Mutating a minibinder against a Bosea YHS domain-containing protein

An aspartate stood out on one helix of the target, a YHS domain-containing protein from Bosea, presenting a negative charge amid small alanine and valine side chains. A 75-residue minibinder lay across this surface. All structures and binding outcomes described here came from computational prediction, and none was measured.

Target sequence: MQPSSISGVALHGYDPVAYQVERRAVAGNPAYEIVHNGAVWRFVSAANREAFRDAPDVYEPAFAGFDASAVAQGRAVDIDPSQFAIVGSRLFLFRTQENRRRFVENTALMTMADTLWSDVSRSIAR

Starting binder: SEEEEYDELILKLPKKIVSLHAQIEKIKKDKKARNSKKGKKKIKQLKKEIKELRKLLLKVIKRHQKFMAEKAARQ

Folding the sequences together gives this model.
């Protein structure tokens, strides 16, 4: 599954490791890239890139980086990389602050998104 | 609490893993160090430690997900 991106660059070039390690949205550097699942991922450092290469499932966003609230509605919607939440160990991304708020405040949306993701992912052109 | 313990480990372990990768990258940037017997041995040690911490992190994640599911089921 190719992650949510506009130009083949995952997460709009934001570093997926930085979300987990720094708990903030940090743009990656083109000097530190890897191709993973058909997309280019960027990192702030070689260390972050190698951490991702070694265990991408630890750092990858849920739902291929699509808006998690929208997945709960059966839709694949691109995101704003600054709108995120980490719940437990899982990184979720959102297009809007409102979608982030809804998801964080209503745990049933995570269950619904998990249930619908296989259908949503199949509907996305590959 | 158990929940707080999982939250702390989920926060700390990824940071430690990245720091170990940073140590490996530092050795690799120095041509003499990365080609030396001492440097190669240190990289091997760091990779082994990363592997063990990754196993622990995945176990913690799985146990945390199970704990949260059980908590939700109890209301």
């Amino acid at each position: 599954m190719q992650p949510s991106s506009i130009s083949g660059v995952a997460l709009h070039g934001y570093d997926p490791v930085a979300y987990q390690v720094e708990r903030r949205a940090v743009a990656g550097n083109p000097a530190y890239e890897i191709v993973h699942n058909g997309a280019v991922w960027r990192f702030v450092s070689a260390a972050n890139r190698e951490a991702f290469r070694d265990a991408p499932d630890v750092y990858e966003p849920a739902f291929a980086g699509f808006d998690a609230s929208a997945v709960a509605q059966g839709r694949a919607v691109d995101i704003d990389p600054s709108q995120f939440a980490i719940v437990g160990s899982r990184l979720f991304l959102f297009r809007t602050q409102e979608n982030r708020r809804r998801f964080v405040e209503n745990t049933a949306l995570m269950t619904m998104a998990d249930t619908l993701w296989s259908d949503v992912s199949r509907s996305i052109a590959r | 609490s158990e929940e707080e313990e999982y939250d702390e480990l989920i926060l700390k372990l990824p940071k430690k893993i990245v720091s170990l990768h940073a140590q490996i990258e530092k050795i690799k940037k120095d041509k003499k160090a990365r080609n030396s017997k001492k440097g190669k041995k240190k990289i091997k040690q760091l990779k082994k430690e990363i592997k063990e911490l990754r196993k622990l992190l995945l176990k913690v994640i799985k146990r945390h997900q199970k704990f949260m599911a059980e908590k939700a089921a109890r209301q």

On the binder's first helix, I10 met target G88 and S89, L11 met R23, and K15 and V18 rested on V21. Further along, H21 lay against target A47, E50 and A51, and E25 against A46. On the third helix, R54 paired with the aspartate, target D54, while L57 and I61 touched target V58 and S89, respectively. Each variant was built on the baseline, meaning the best design so far, and compared with it.

Applied to the starting binder, I50→H in the third helix was predicted to be highly detrimental to binding. The isoleucine had only grazed target D54, whereas the histidine pressed against it and formed a hydrogen bond. The contacts did not explain so large a loss, but they showed that an added hydrogen bond need not improve a design.

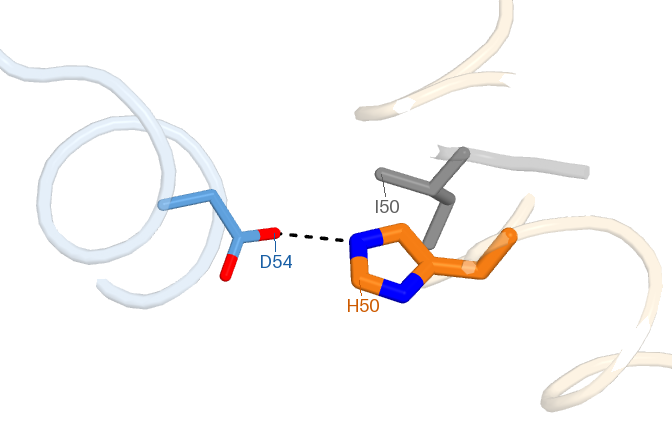
Binder I50→H beside target D54, with the old side chain in gray, the new one in orange and the target in blue. In every panel, a dashed line is a polar contact in that particular model; the text goes by what most predictions agree on, which may be fewer bonds.

With H21→R and Q65→D in the variant, the baseline remained the better predicted binder. Arginine formed a salt bridge to target D54 but gave up the histidine's contact with A51. On the third helix, position 65 lost its faint touch on target S89, while elsewhere binder P14 gained Y59. A flexible arginine may have fitted the alanine patch less well than a ring, although either mutation could have been responsible.

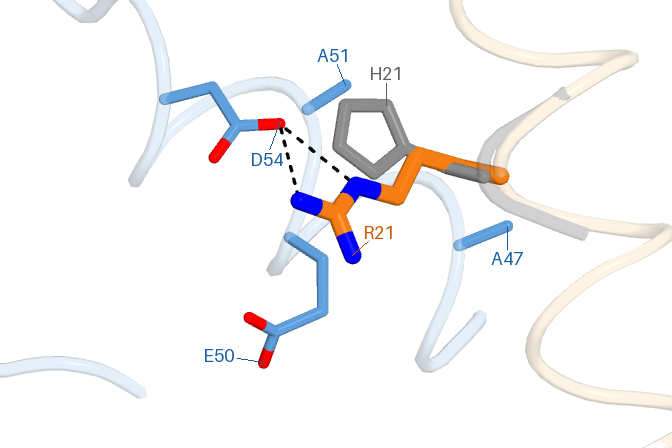
Binder H21→R with target A47, E50, A51 and D54.

The variant with L58→Q and I61→Q, both on the third helix, bound worse in the prediction. Position 58 exchanged a light touch on target V58 for one on D57, and position 61 traded packing against S89 for a hydrogen bond. Binder P14 also gained contact with target Y59. Glutamine must shed water to enter an interface, a cost these contacts perhaps failed to repay.

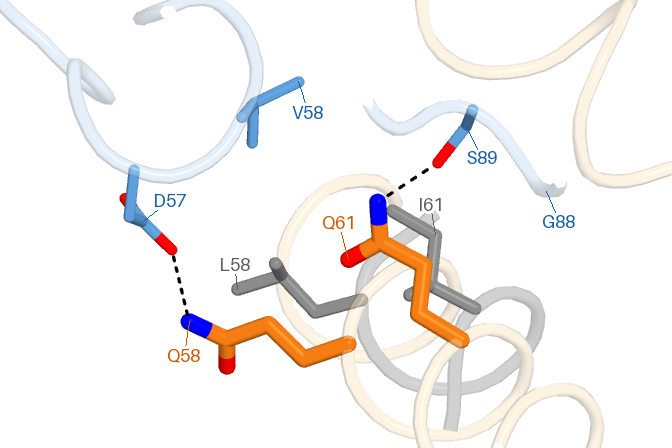
Binder L58→Q and I61→Q with target D57, V58, G88 and S89.

Making E25→L and I61→L compromised the modelled binding. L25 removed a negative charge near target E50 and touched A47 as well as A46, while L61 still rested on S89. These contacts looked reasonable and left the loss unexplained.

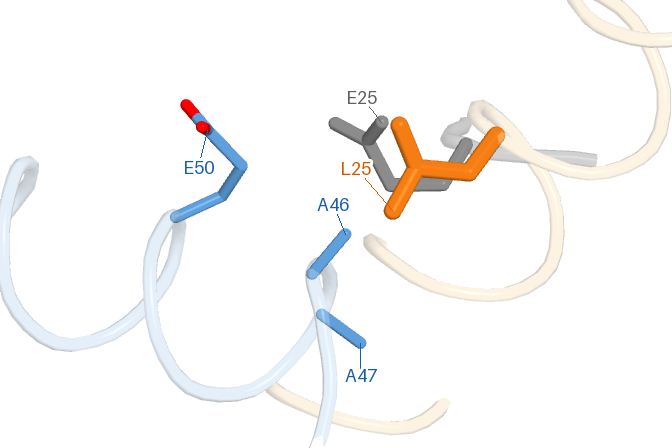
Binder E25→L with target A46, A47 and E50.

For H21→E with R74→K, the computed result was weaker binding. E21 kept none of the histidine's contacts with target A47, E50 and A51, and the binder sat differently on the target. Position 74 made no lasting contact in either form, so repulsion between the new glutamate and target E50 and D54 seemed the likelier cause.

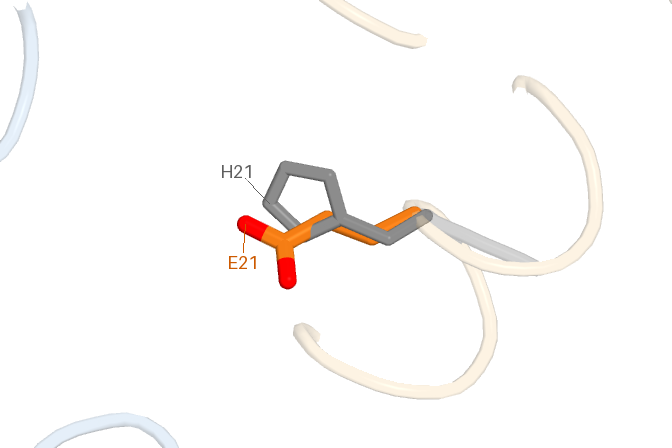
Binder H21→E, with the old binder laid onto the new pose.

Carrying E8→R and L58→K, the binder was expected to attach more firmly, and this variant became the baseline. Where leucine had just brushed target V58, K58 lay against it and formed a salt bridge with D57, although binder L57 lost its own packing on V58. Lysine suits such a spot because its hydrocarbon stem can cover a valine while its tip reaches an acid. Position 8, on the first helix, stayed clear of the target, making K58 the probable but unproven source of the gain.

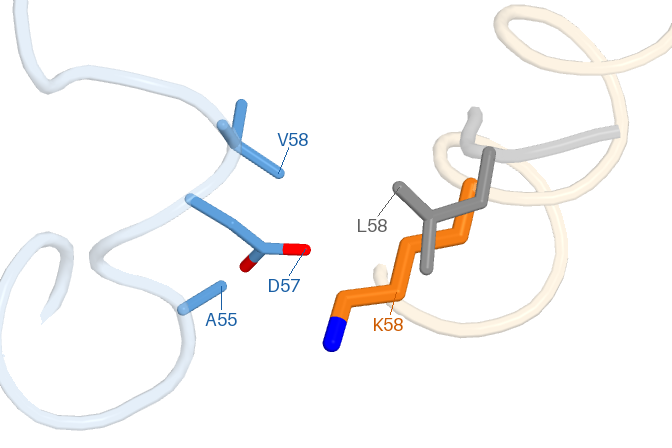
Binder L58→K with target A55, D57 and V58.

Applied to this new baseline, R54→I was predicted to benefit binding and was carried forward. The arginine had touched target D54 and A55 and formed a salt bridge with D54, whereas isoleucine kept only the packing on D54. The contacts alone did not explain the gain. Exposed salt bridges often contribute little, and a compact side chain may have been less costly to hold in place.

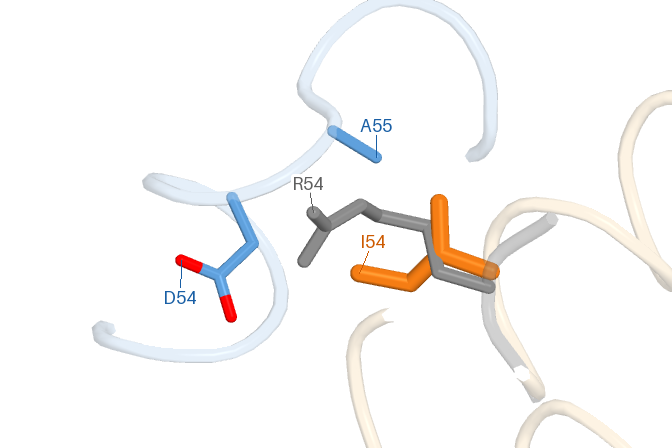
Binder R54→I with target D54 and A55.

Once P14→M and H64→L went in, the baseline was outperformed in predicted binding, and both mutations were kept. On the first helix, proline had skimmed target V21 and Y59, while methionine settled against Q20 and Y59. On the third, L64 covered target G88 as histidine had. Binder L11 gained V21 and M68 gained G88, though I10 lost S89. Better nonpolar coverage and a more regular helix without proline were both plausible reasons, but neither mutation was tested alone.

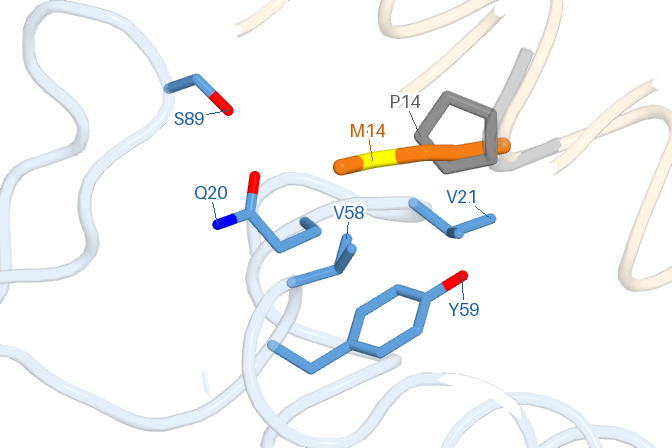
Binder P14→M with target Q20, V21, V58, Y59 and S89.

The Q75→F variant bound about the same in the prediction, so the baseline stood. Neither side chain at this position, in the binder's terminal loop, held a contact with the target, which presumably left the new ring with nothing to contribute.

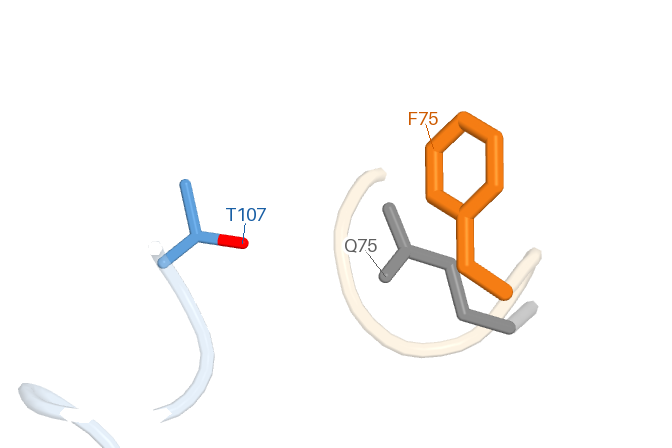
Binder Q75→F with target T107.

Making H21→Y left the modelled binding essentially untouched, and it was not kept. By now the histidine hydrogen-bonded to target D54 as well as covering A47, E50 and A51. Tyrosine preserved all of this and also packed against D54, while binder I54 lost that contact. Either polar ring appeared able to do the job.

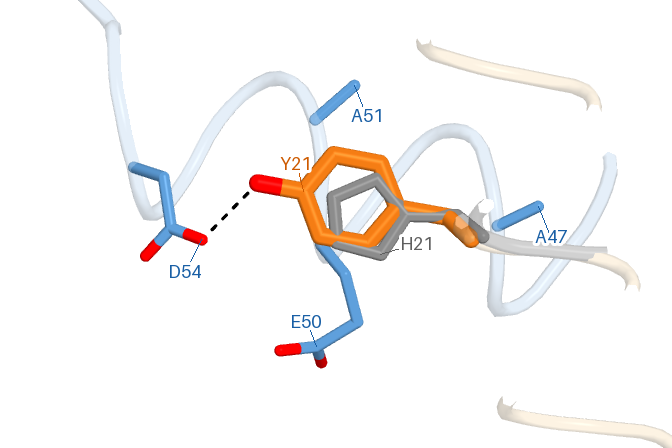
Binder H21→Y with target A47, E50, A51 and D54.

For L11→R together with H21→Y, the computed binding was about unaltered, and the baseline stayed. Y21 behaved as before. R11 replaced leucine's packing on target V21 with a hydrogen bond to its backbone and lay against the like-charged R23, which gained a salt bridge with binder D7. The new polar interactions may have offset the repulsion and lost packing.

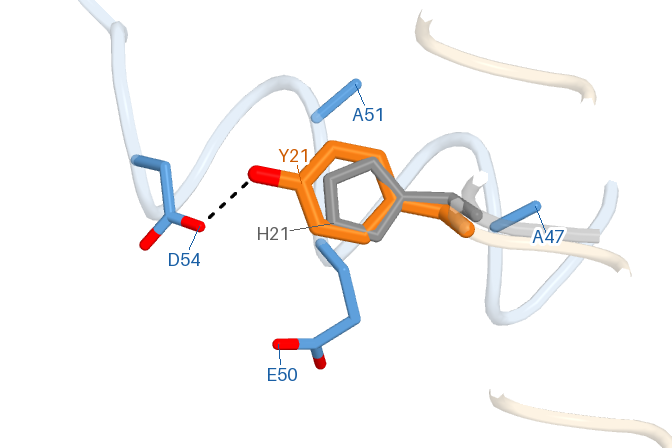
Binder H21→Y in the double variant, with target A47, E50, A51 and D54.

Carrying A22→P and I61→T, the binder was expected to attach less firmly. I61 had spanned target V58 and S89, but the smaller threonine scarcely reached S89. P22 sat closer against target A47, and binder I10, I54 and L57 gained contacts, while E25 lost A46. Either the reduced packing at 61 or a proline straining the first helix could have outweighed those gains.

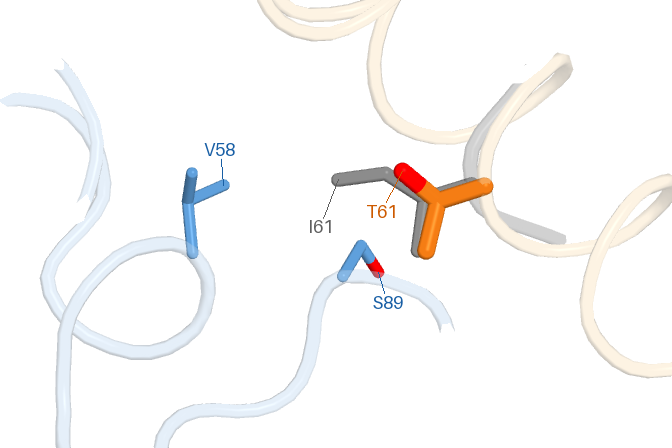
Binder I61→T with target V58 and S89.

Applied together, A22→F and E25→I were predicted to harm binding. Position 22 went from grazing target A47 to resting on V21, and position 25 moved from A46 to V21 and A47. Binder I61 meanwhile lost S89. The two hydrophobic side chains may have drawn the first helix into a new seat at the third helix's expense.

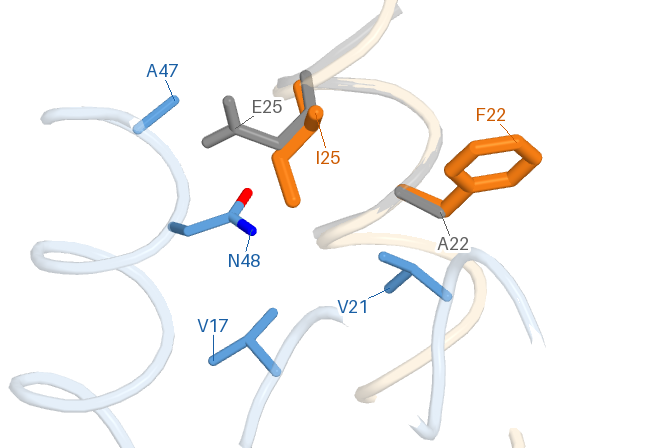
Binder A22→F and E25→I with target V17, V21, A47 and N48, the old binder laid onto the new pose.

Against a variant with I17→Y and A22→M, both on the first helix, the baseline was again the better predicted binder. I17 had hardly reached target A51, whereas tyrosine hydrogen-bonded to its backbone and contacted A51, A55 and Y59. M22 made fuller contact with target A47. However, S89 passed from binder I61 to I10, suggesting that added bulk on one helix disturbed the fit of the other.

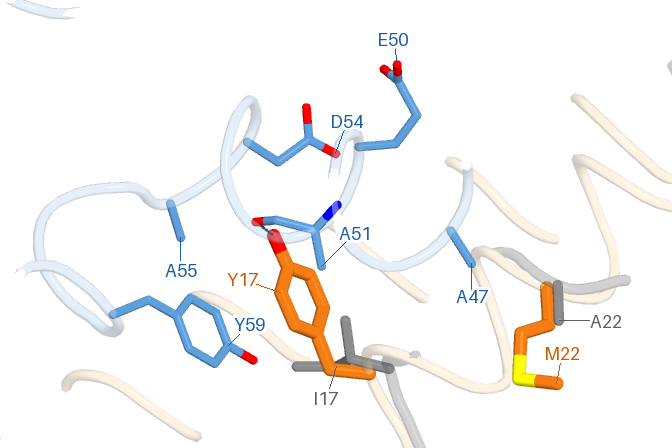
Binder I17→Y and A22→M with target A47, E50, A51, D54, A55 and Y59.

The variant with A22→E and L57→D was modelled to bind about the same and was not adopted. E22 leaned more fully on target A47 than alanine had, so a larger residue could be accommodated there. Binder position 57 only brushed target V58 before and after, which probably explained its tolerance of such different chemistry.

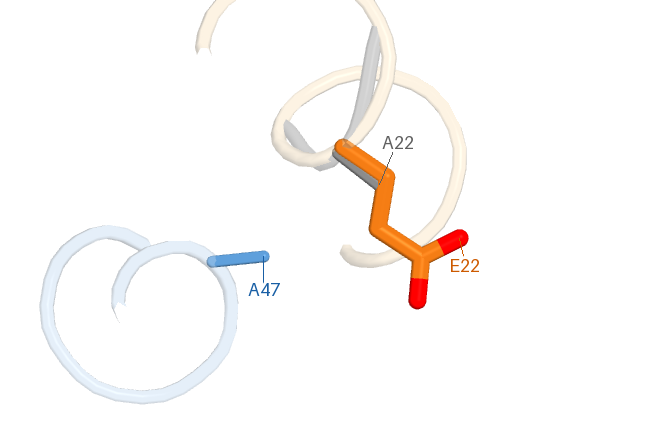
Binder A22→E with target A47.

Making E25→Q and M68→I left predicted binding much as it was, and the baseline was retained. Q25 kept the contact with target A46 while removing the like charge near E50, and I68, on the third helix, reached G88 less well than methionine. Either both effects were small or they cancelled.

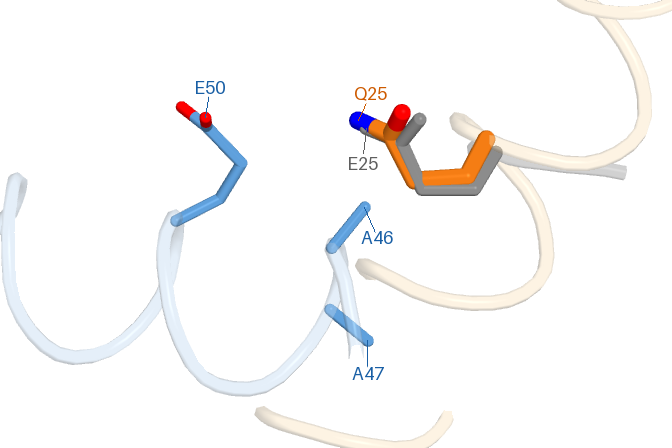
Binder E25→Q with target A46, A47 and E50.

The best design overall carried E8→R, P14→M, R54→I, L58→K and H64→L. It was predicted to bind far better than the starting binder, with a confidently modelled interface.

Final binder: SEEEEYDRLILKLMKKIVSLHAQIEKIKKDKKARNSKKGKKKIKQLKKEIKELIKLLKKVIKRLQKFMAEKAARQ

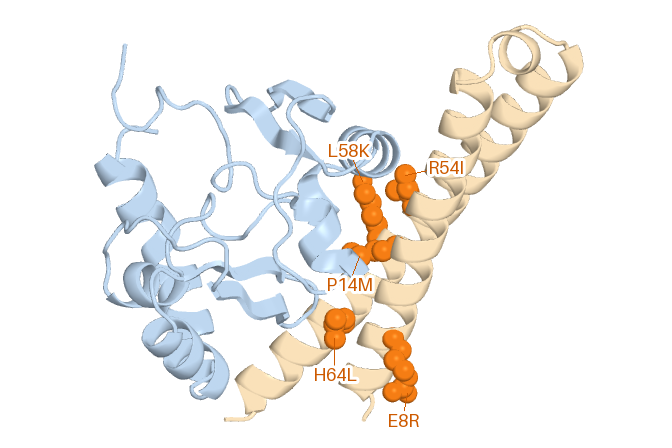
The final complex, with the target in pale blue, the binder in pale orange and the mutated side chains as orange spheres.

For this target, the predictions favored mostly nonpolar packing from two helices, with a few well-placed polar groups. On the binder's first helix, that meant L11 and K15 against target V21, methionine at 14 against Q20 and Y59, and histidine or tyrosine at 21, covering A47, E50 and A51 and hydrogen-bonding to D54. Glutamate or glutamine served at 25, beside target A46. On the third helix, they favored isoleucine over arginine at 54 against target D54, lysine at 58 across D57 and V58, isoleucine at 61 across V58 and S89, and nonpolar residues at 64 and 68 over G88.

The clearest thing to avoid was histidine at binder position 50. With less certainty, because the mutations came in pairs, the predictions also disfavored arginine or glutamate at 21, hydrophobic residues at 25, replacements for I61, and added first-helix bulk that coincided with I61 leaving target S89.